Scientist: The target is a transcriptional regulator from Bacteroidota, possibly a single domain of it.

Target sequence: MKGLTSKEEEIMNYFWHKGPLFVKELLDFYDEPKPHFNTLSTIVRGLEEKGYVSHKAYGKTYQYFAVVSEESFKKRTLRQVIRKYFNSSYLGVVSSLIEEEDISLKELKELIEKVEKGNAEQ

Starting minibinder: SEEERRRIRRIIRAIIKLIRILERTIRALKREGKLRYNFIIKLFKSLIRSLARRLKKAIEELNQ

Predicted starting complex, target first:
């Protein structure tokens, strides 16, 4: 799945927290000076092309909504960071310490385990 | 026992190394400055705090 620009991430946060939106409604969340409508519309269509949003037609206009959840996006991002910066020799230690310290880092533990499993498959 | 003390020293070294890896990762993510990394930075800072507590306990056990 293609990555997001900072502007695209900002817009996805509106969809995740505000729900389905027309571009006119998205524009209402911006302070003055507001971005141009066509600029936002172009970005939203790009997000649809990347597979992050879809739309439902209401007459001549589209209402857009997220099809990639915030949780799924965060999980994927964490997985990428772990794969880039961690080796497998310390992932078991991290999992054990998380459980022992009663930290609610369940997503981190799961992703560490997936990285370890992927390495073992090689 | 001497065997138990050797085990505790191994744990201490592993914790220190993991803290250093987490710190390097946080610095790298901050340099990129992307919004999507903010929750990861918070998560890793929390993990470092937990590891620091475990490290303190392990050092105390070794000094008994």
């Amino acid at each position: 799945m293609k990555g997001l620009t900072s502007k695209e991430e900002e817009i996805m946060n509106y969809f995740w927290h505000k729900g389905p939106l027309f571009v006119k409604e998205l524009l209402d969340f911006y302070d003055e000076p507001k971005p141009h409508f066509n600029t936002l519309s172009t970005i939203v269509r790009g997000l649809e092309e990347k597979g992050y949003v879809s739309h439902k037609a209401y007459g001549k206009t589209y209402q857009y909504f997220a099809v990639v959840s915030e949780e799924s996006f965060k999980k994927r991002t964490l997985r990428q960071v772990i794969r880039k910066y961690f080796n497998s020799s310390y992932l078991g230690v991290v999992s054990s310490l998380i459980e022992e310290e009663d930290i609610s880092l369940k997503e981190l533990k799961e992703l560490i385990e997936k990285v370890e499993k992927g390495n073992a498959e090689q | 026992s001497e065997e138990e003390r050797r085990r505790i020293r191994r744990i201490i070294r592993a914790i220190i190394k993991l803290i250093r890896i987490l710190e390097r990762t946080i610095r790298a993510l901050k340099r990129e400055g992307k919004l999507r990394y903010n929750f990861i930075i918070k998560l890793f800072k929390s993990l470092i705090r937990s590891l620091a507590r475990r490290l303190k306990k392990a050092i105390e056990e070794l000094n008994q």

All structures and binding effects we discuss are computed, not measured.

Should the design with binder substitutions E32A and L43I be considered a downgrade from this parent sequence?

Colleague: Yes, a predicted downgrade. E32 forms a salt bridge with target K84, and L43 rests against target L78. Neither replacement keeps a steady contact, so either loss could be responsible.

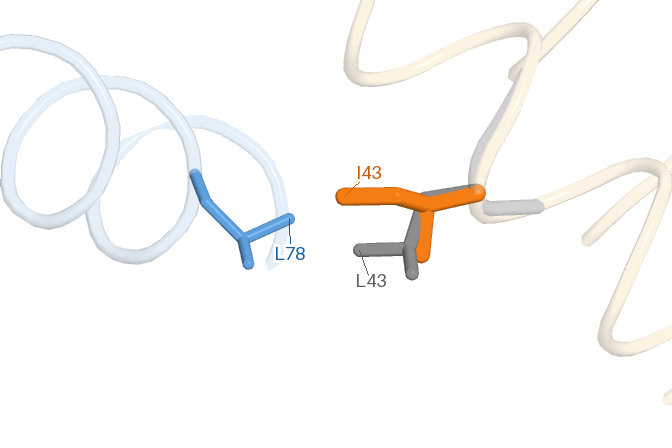
L43I near target L78, with the old binder overlaid on the new pose; close-ups show old side chains gray, new ones orange and target residues blue. The close-ups each come from a single predicted structure, whose polar contacts are dashed; a bond that most other predictions lack is treated as absent in the text.

Scientist: How would K17R with I40S change the interaction?

Colleague: It is predicted to weaken it. R17 keeps the hydrogen bond to target Y90 and gains a salt bridge to target E116, but no longer lies against the ring. Small, polar S40 only grazes target T77, L78 and V81, which isoleucine covers, plausibly leaving that patch underfilled.

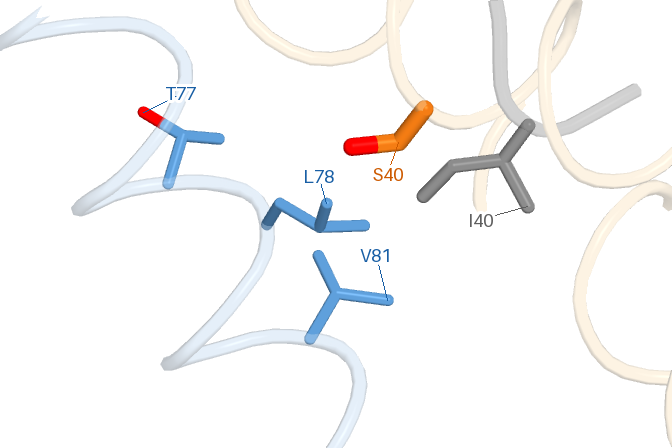
I40S with target T77, L78 and V81.

Scientist: Which binds more strongly, the parent sequence or S46D with R53K?

Colleague: Neither; the predictions look equivalent. Both positions are in the binder's second helix and make no lasting target contact before or after. The parent sequence stays.

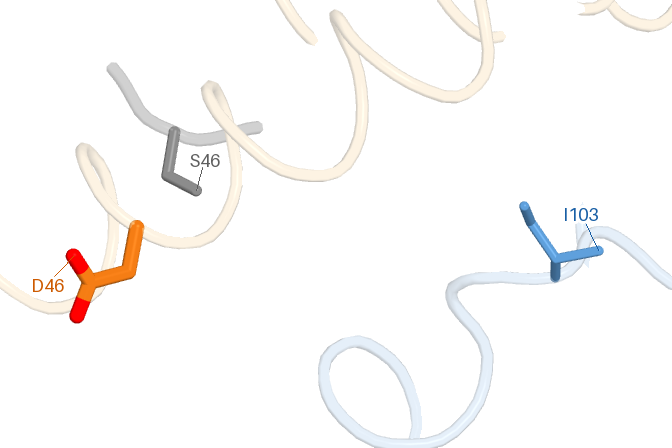
S46D with target I103.

Scientist: Does binding go down after T25S and F44K?

Colleague: Yes, predicted binding falls sharply, with no reliable placement of the binder. In the parent sequence, T25 meets target Y85, and F44 nestles among target L78, V81 and F86. Burying lysine's charge there is probably costly, though serine also removes a methyl group beside Y85.

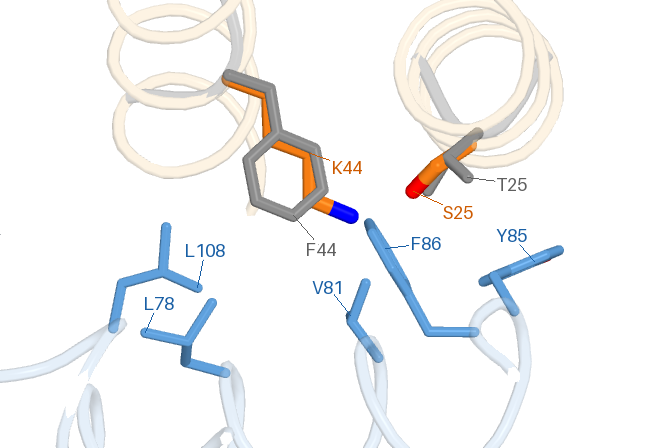
F44K and T25S overlaid on the earlier pose, with target L78, V81, Y85, F86 and L108.

Scientist: Is binding lower or higher after F44L and L47I?

Colleague: Much lower in the prediction, and the binding position becomes uncertain. Leucine is smaller than the F44 ring, and isoleucine changes the branching where L47 touches target I98. Both remain hydrophobic, which suggests that size and shape matter too.

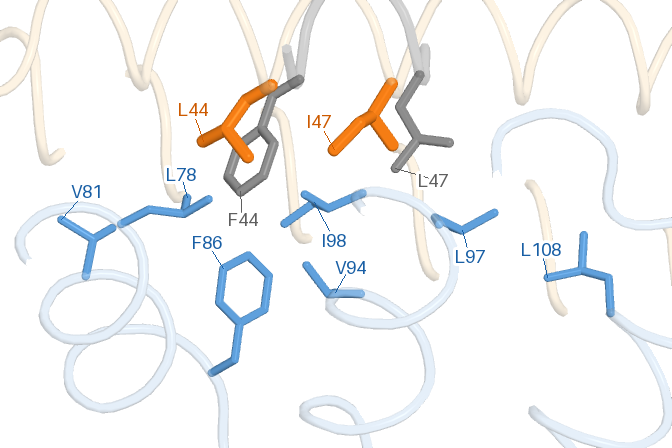
L47I and F44L with target L78, V81, F86, V94, L97, I98 and L108.

Scientist: Claim: T25F with L35R is a better binder than the parent sequence. Agree or disagree?

Colleague: Disagree; it is predicted to bind far worse, without a credible pose. Phenylalanine may crowd target Y85, where T25 fits. L35 only brushes target E9 and N13, so its contacts say little about arginine's effect.

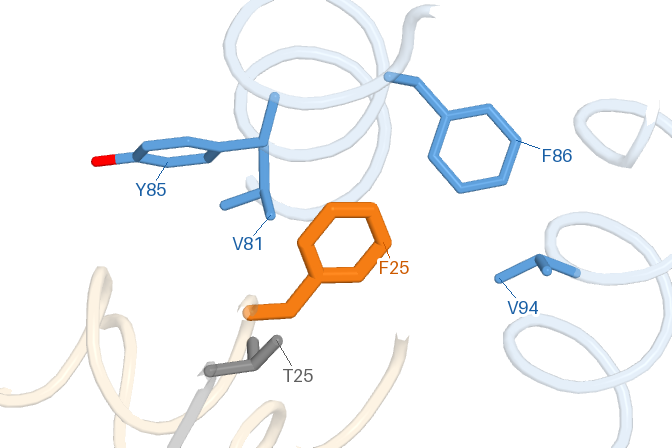
T25F with target V81, Y85, F86 and V94.

Scientist: Is R36N with F44H a downgrade?

Colleague: Yes, a large predicted one, with no dependable pose. R36 forms a salt bridge with target E9, hydrogen-bonds to the backbone of target L4 and lies along target F73 and T77. Asparagine lacks that reach and charge, while histidine brings polarity into F44's hydrophobic site. Either could hurt.

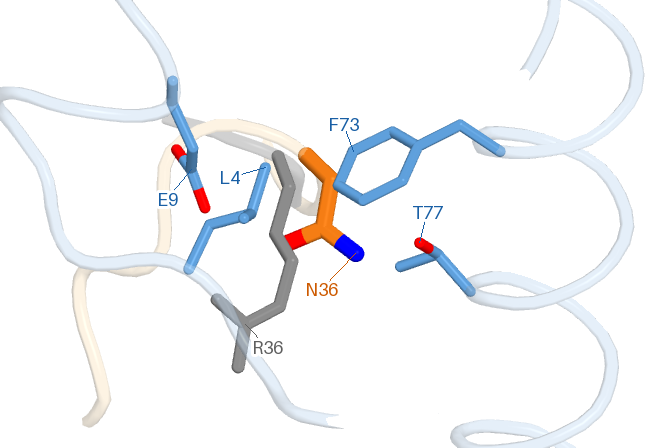
R36N overlaid on the earlier pose, with target L4, E9, F73 and T77.

Scientist: What would K34R and L47F do to the interaction?

Colleague: They are predicted to strengthen it, and this design becomes the parent sequence. Loop residue K34 has no stable partner, whereas R34 hydrogen-bonds to target S6 and the L4 backbone and forms a salt bridge with target E9. Position 47 moves from target I98 to E107 and L108. The pose shifts, costing the binder its E32 salt bridge and R36's hydrogen bonds involving backbone. Arginine's extra donors and the larger ring may both help.

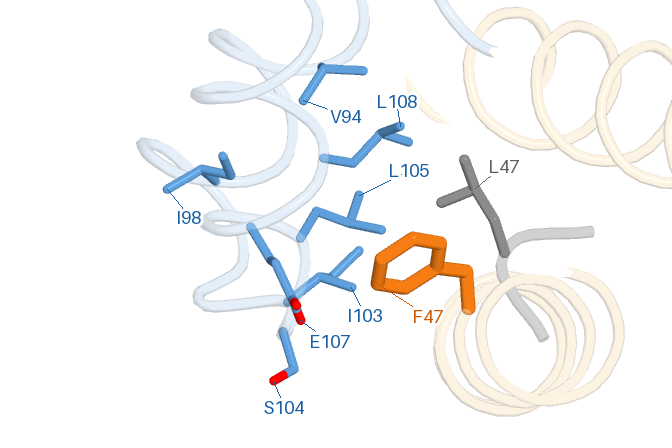
L47F with target V94, I98, I103, S104, L105, E107 and L108.

Scientist: Rank A28Q with R36K against the new parent sequence.

Colleague: They look equivalent in the predictions, so the parent sequence stays. Q28 leans on target Y85 as alanine does. K36 retains arginine's contacts with target E9, F73 and T77, salt bridge included, suggesting that a long, positive side chain suffices here.

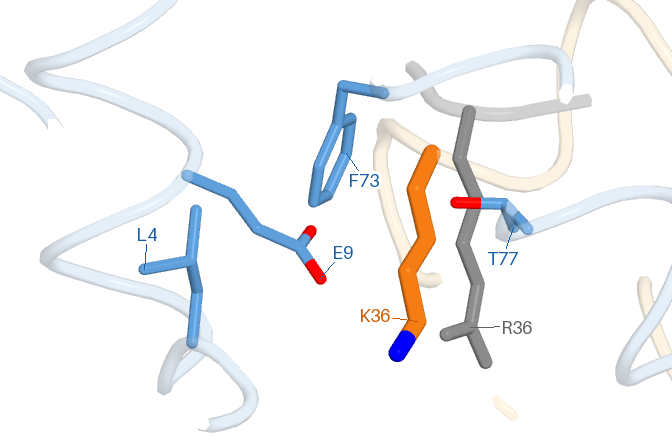
R36K with target L4, E9, F73 and T77.

Scientist: Does binding drop with I21H and Y37F?

Colleague: No, it is predicted to rise, and both substitutions carry forward. H21, in the first helix, keeps isoleucine's contacts with target F86 and Y90 and adds hydrogen bonds to Y90 and the target's Y85 backbone. A polar ring seems suited to this mixed surface. F37 sheds a hydroxyl while still covering target T77 and V81, and may also contribute.

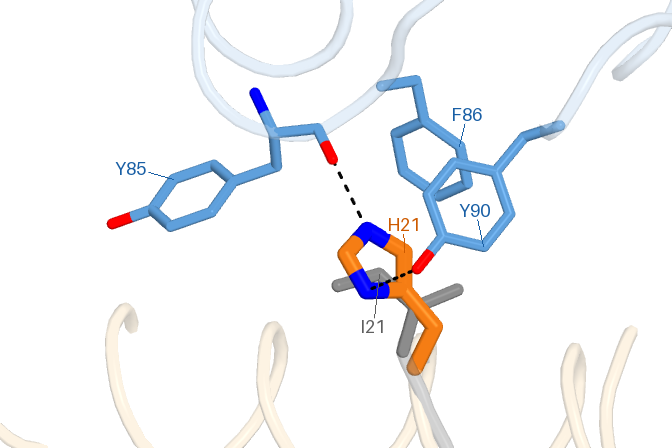
I21H with target Y85, F86 and Y90.

Scientist: Lower or higher after L22K and L51V?

Colleague: Far lower, by prediction, and no convincing pose emerges. L22 skims target F86, and L51 contacts target L105. Lysine puts charge beside an aromatic ring, and valine shortens a hydrophobic contact. Either might also disturb packing between the binder's helices.

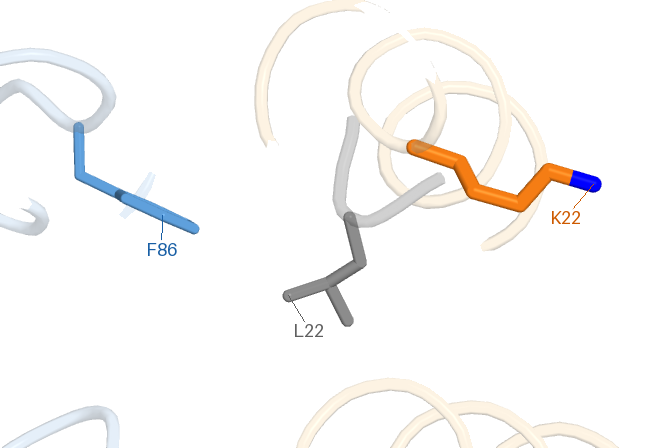
L22K overlaid on the earlier pose, with target F86.

Scientist: Claim: L35S with I40F improves on the parent sequence.

Colleague: Disagree; it is expected to bind far worse, with its placement unresolved. L35 now touches target E10 and hydrogen-bonds to target E9 through its backbone; serine offers less surface there. Phenylalanine may overfill I40's site against target T77, L78 and V81. With the earlier I40S design, that hints at a preference for medium size.

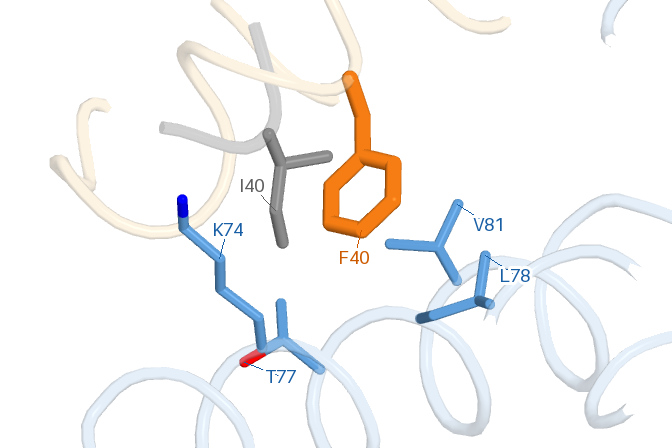
I40F with target K74, T77, L78 and V81.

Scientist: Should I count I11R with L18V as a downgrade?

Colleague: No, a predicted upgrade, making it the parent sequence. I11 scarcely reaches target L97, and R11 has no persistent contact. V18 keeps leucine's contact with target V94 and adds L97. The pose shifts, so binder E32 regains target K84 and hydrogen-bonds to target Y85, while binder L43 reaches target L108. Smaller valine may let the helices settle differently, though its effect isn't isolated.

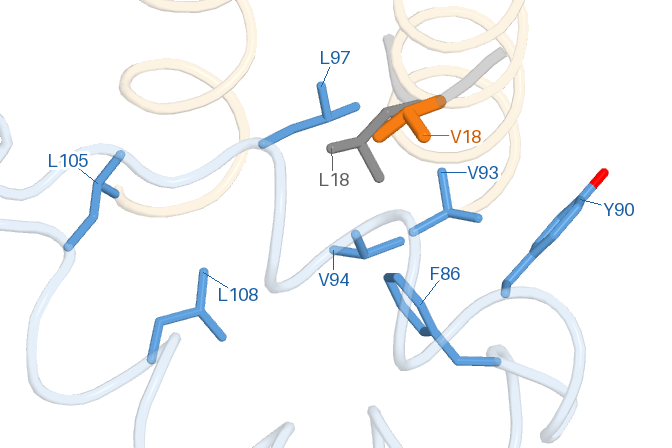
L18V with target F86, Y90, V93, V94, L97, L105 and L108.

Scientist: How would L35P and F47L affect the interaction?

Colleague: They are predicted to weaken it greatly. F47 by now spans target V94, L97, I98, L105 and L108; leucine keeps only I98. Proline has no backbone NH to donate, and position 35 loses its hydrogen bond to target E9 and its contact with E10. Neighboring binder R34 also loses packing, so both ends of the interface appear to suffer.

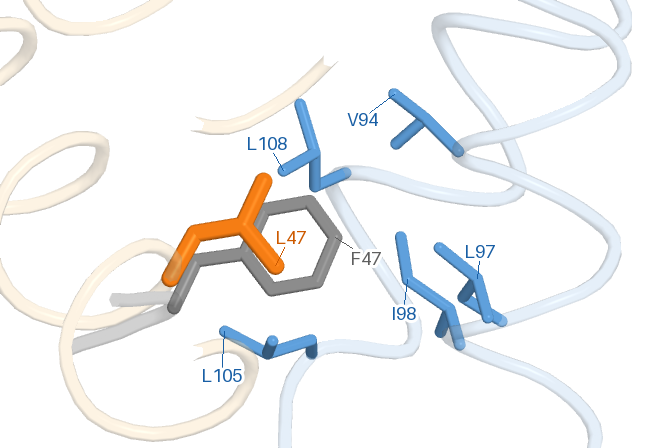
F47L with target V94, L97, I98, L105 and L108.

Scientist: Which is stronger, the parent sequence or I15V with K17R?

Colleague: The parent sequence is predicted to bind more strongly. V15 still meets target L97, but R17 largely leaves target Y90. Binder F47 also loses target L97, and binder S50 its hydrogen bond to target D102. Both K17R designs give up packing against Y90, so lysine may fit better, although each has another substitution.

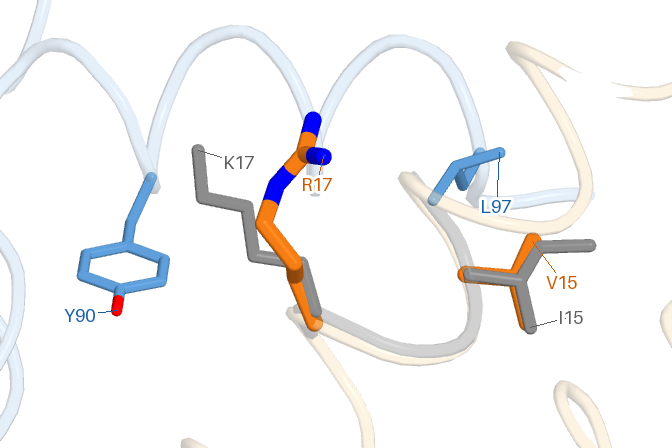
K17R and I15V with target Y90 and L97.

Scientist: Does binding go down with L29S and F39Y?

Colleague: Yes, steeply in the prediction, leaving no trustworthy pose. L29 covers target V81, and F39 lies against target K74 and L78. Serine removes hydrophobic bulk, and tyrosine adds a hydroxyl that may lack room or a partner. Their effects can't be separated.

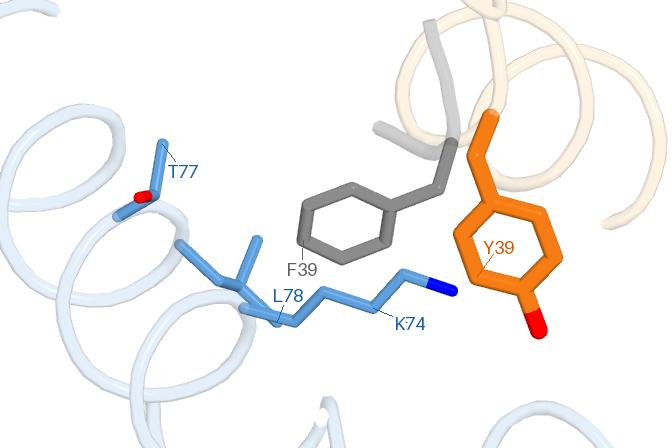
F39Y overlaid on the earlier pose, with target K74, T77 and L78.

Scientist: Is binding lower or higher after V18M and A28Y?

Colleague: Predicted binding is lower. M18 trades target V94 and L97 for F86, Y90 and V93, while Y28 stays against target Y85. The pose shifts, separating binder K17 from target Y90 and binder E32 from target K84 and Y85. Extra bulk at either position may be responsible.

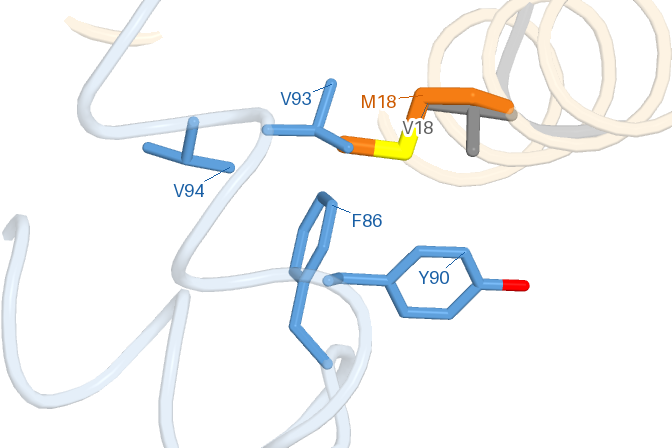
V18M with target F86, Y90, V93 and V94, the old binder overlaid on the new pose.

Scientist: Which design is best overall?

Colleague: The one combining K34R, L47F, I21H, Y37F, I11R and L18V. It is predicted to bind far better than the start, with a confidently modelled interface.

Its sequence is: SEEERRRIRRRIRAIIKVIRHLERTIRALKREGRLRFNFIIKLFKSFIRSLARRLKKAIEELNQ

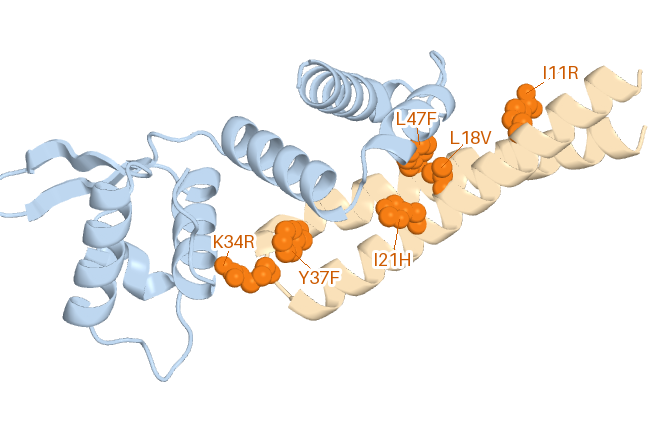
The final complex, with the target pale blue, the binder pale orange and side chains that differ from the start as orange spheres.

Scientist: What does this target want from a binder?

Colleague: The predictions favor a closely fitted hydrophobic center, though paired substitutions leave each residue's share uncertain. Binder L29, F37, F39, I40 and F44 cover the target surface around T77, L78, V81 and F86. Aromatic F47 and compact V18 meet the patch around target V94 and L97, with F47 extending to L108.

Around that center, they favor polar groups with partners: binder H21 by target Y85 and Y90, E32 opposite target K84, and R34 plus arginine or lysine at 36 by target E9. Binder positions 46 and 53 appear tolerant.

They favor keeping binder K17, T25 and L35, and avoiding charge or polarity in hydrophobic sites, smaller side chains at 44 or 47, much smaller or larger ones at 40, and proline at 35.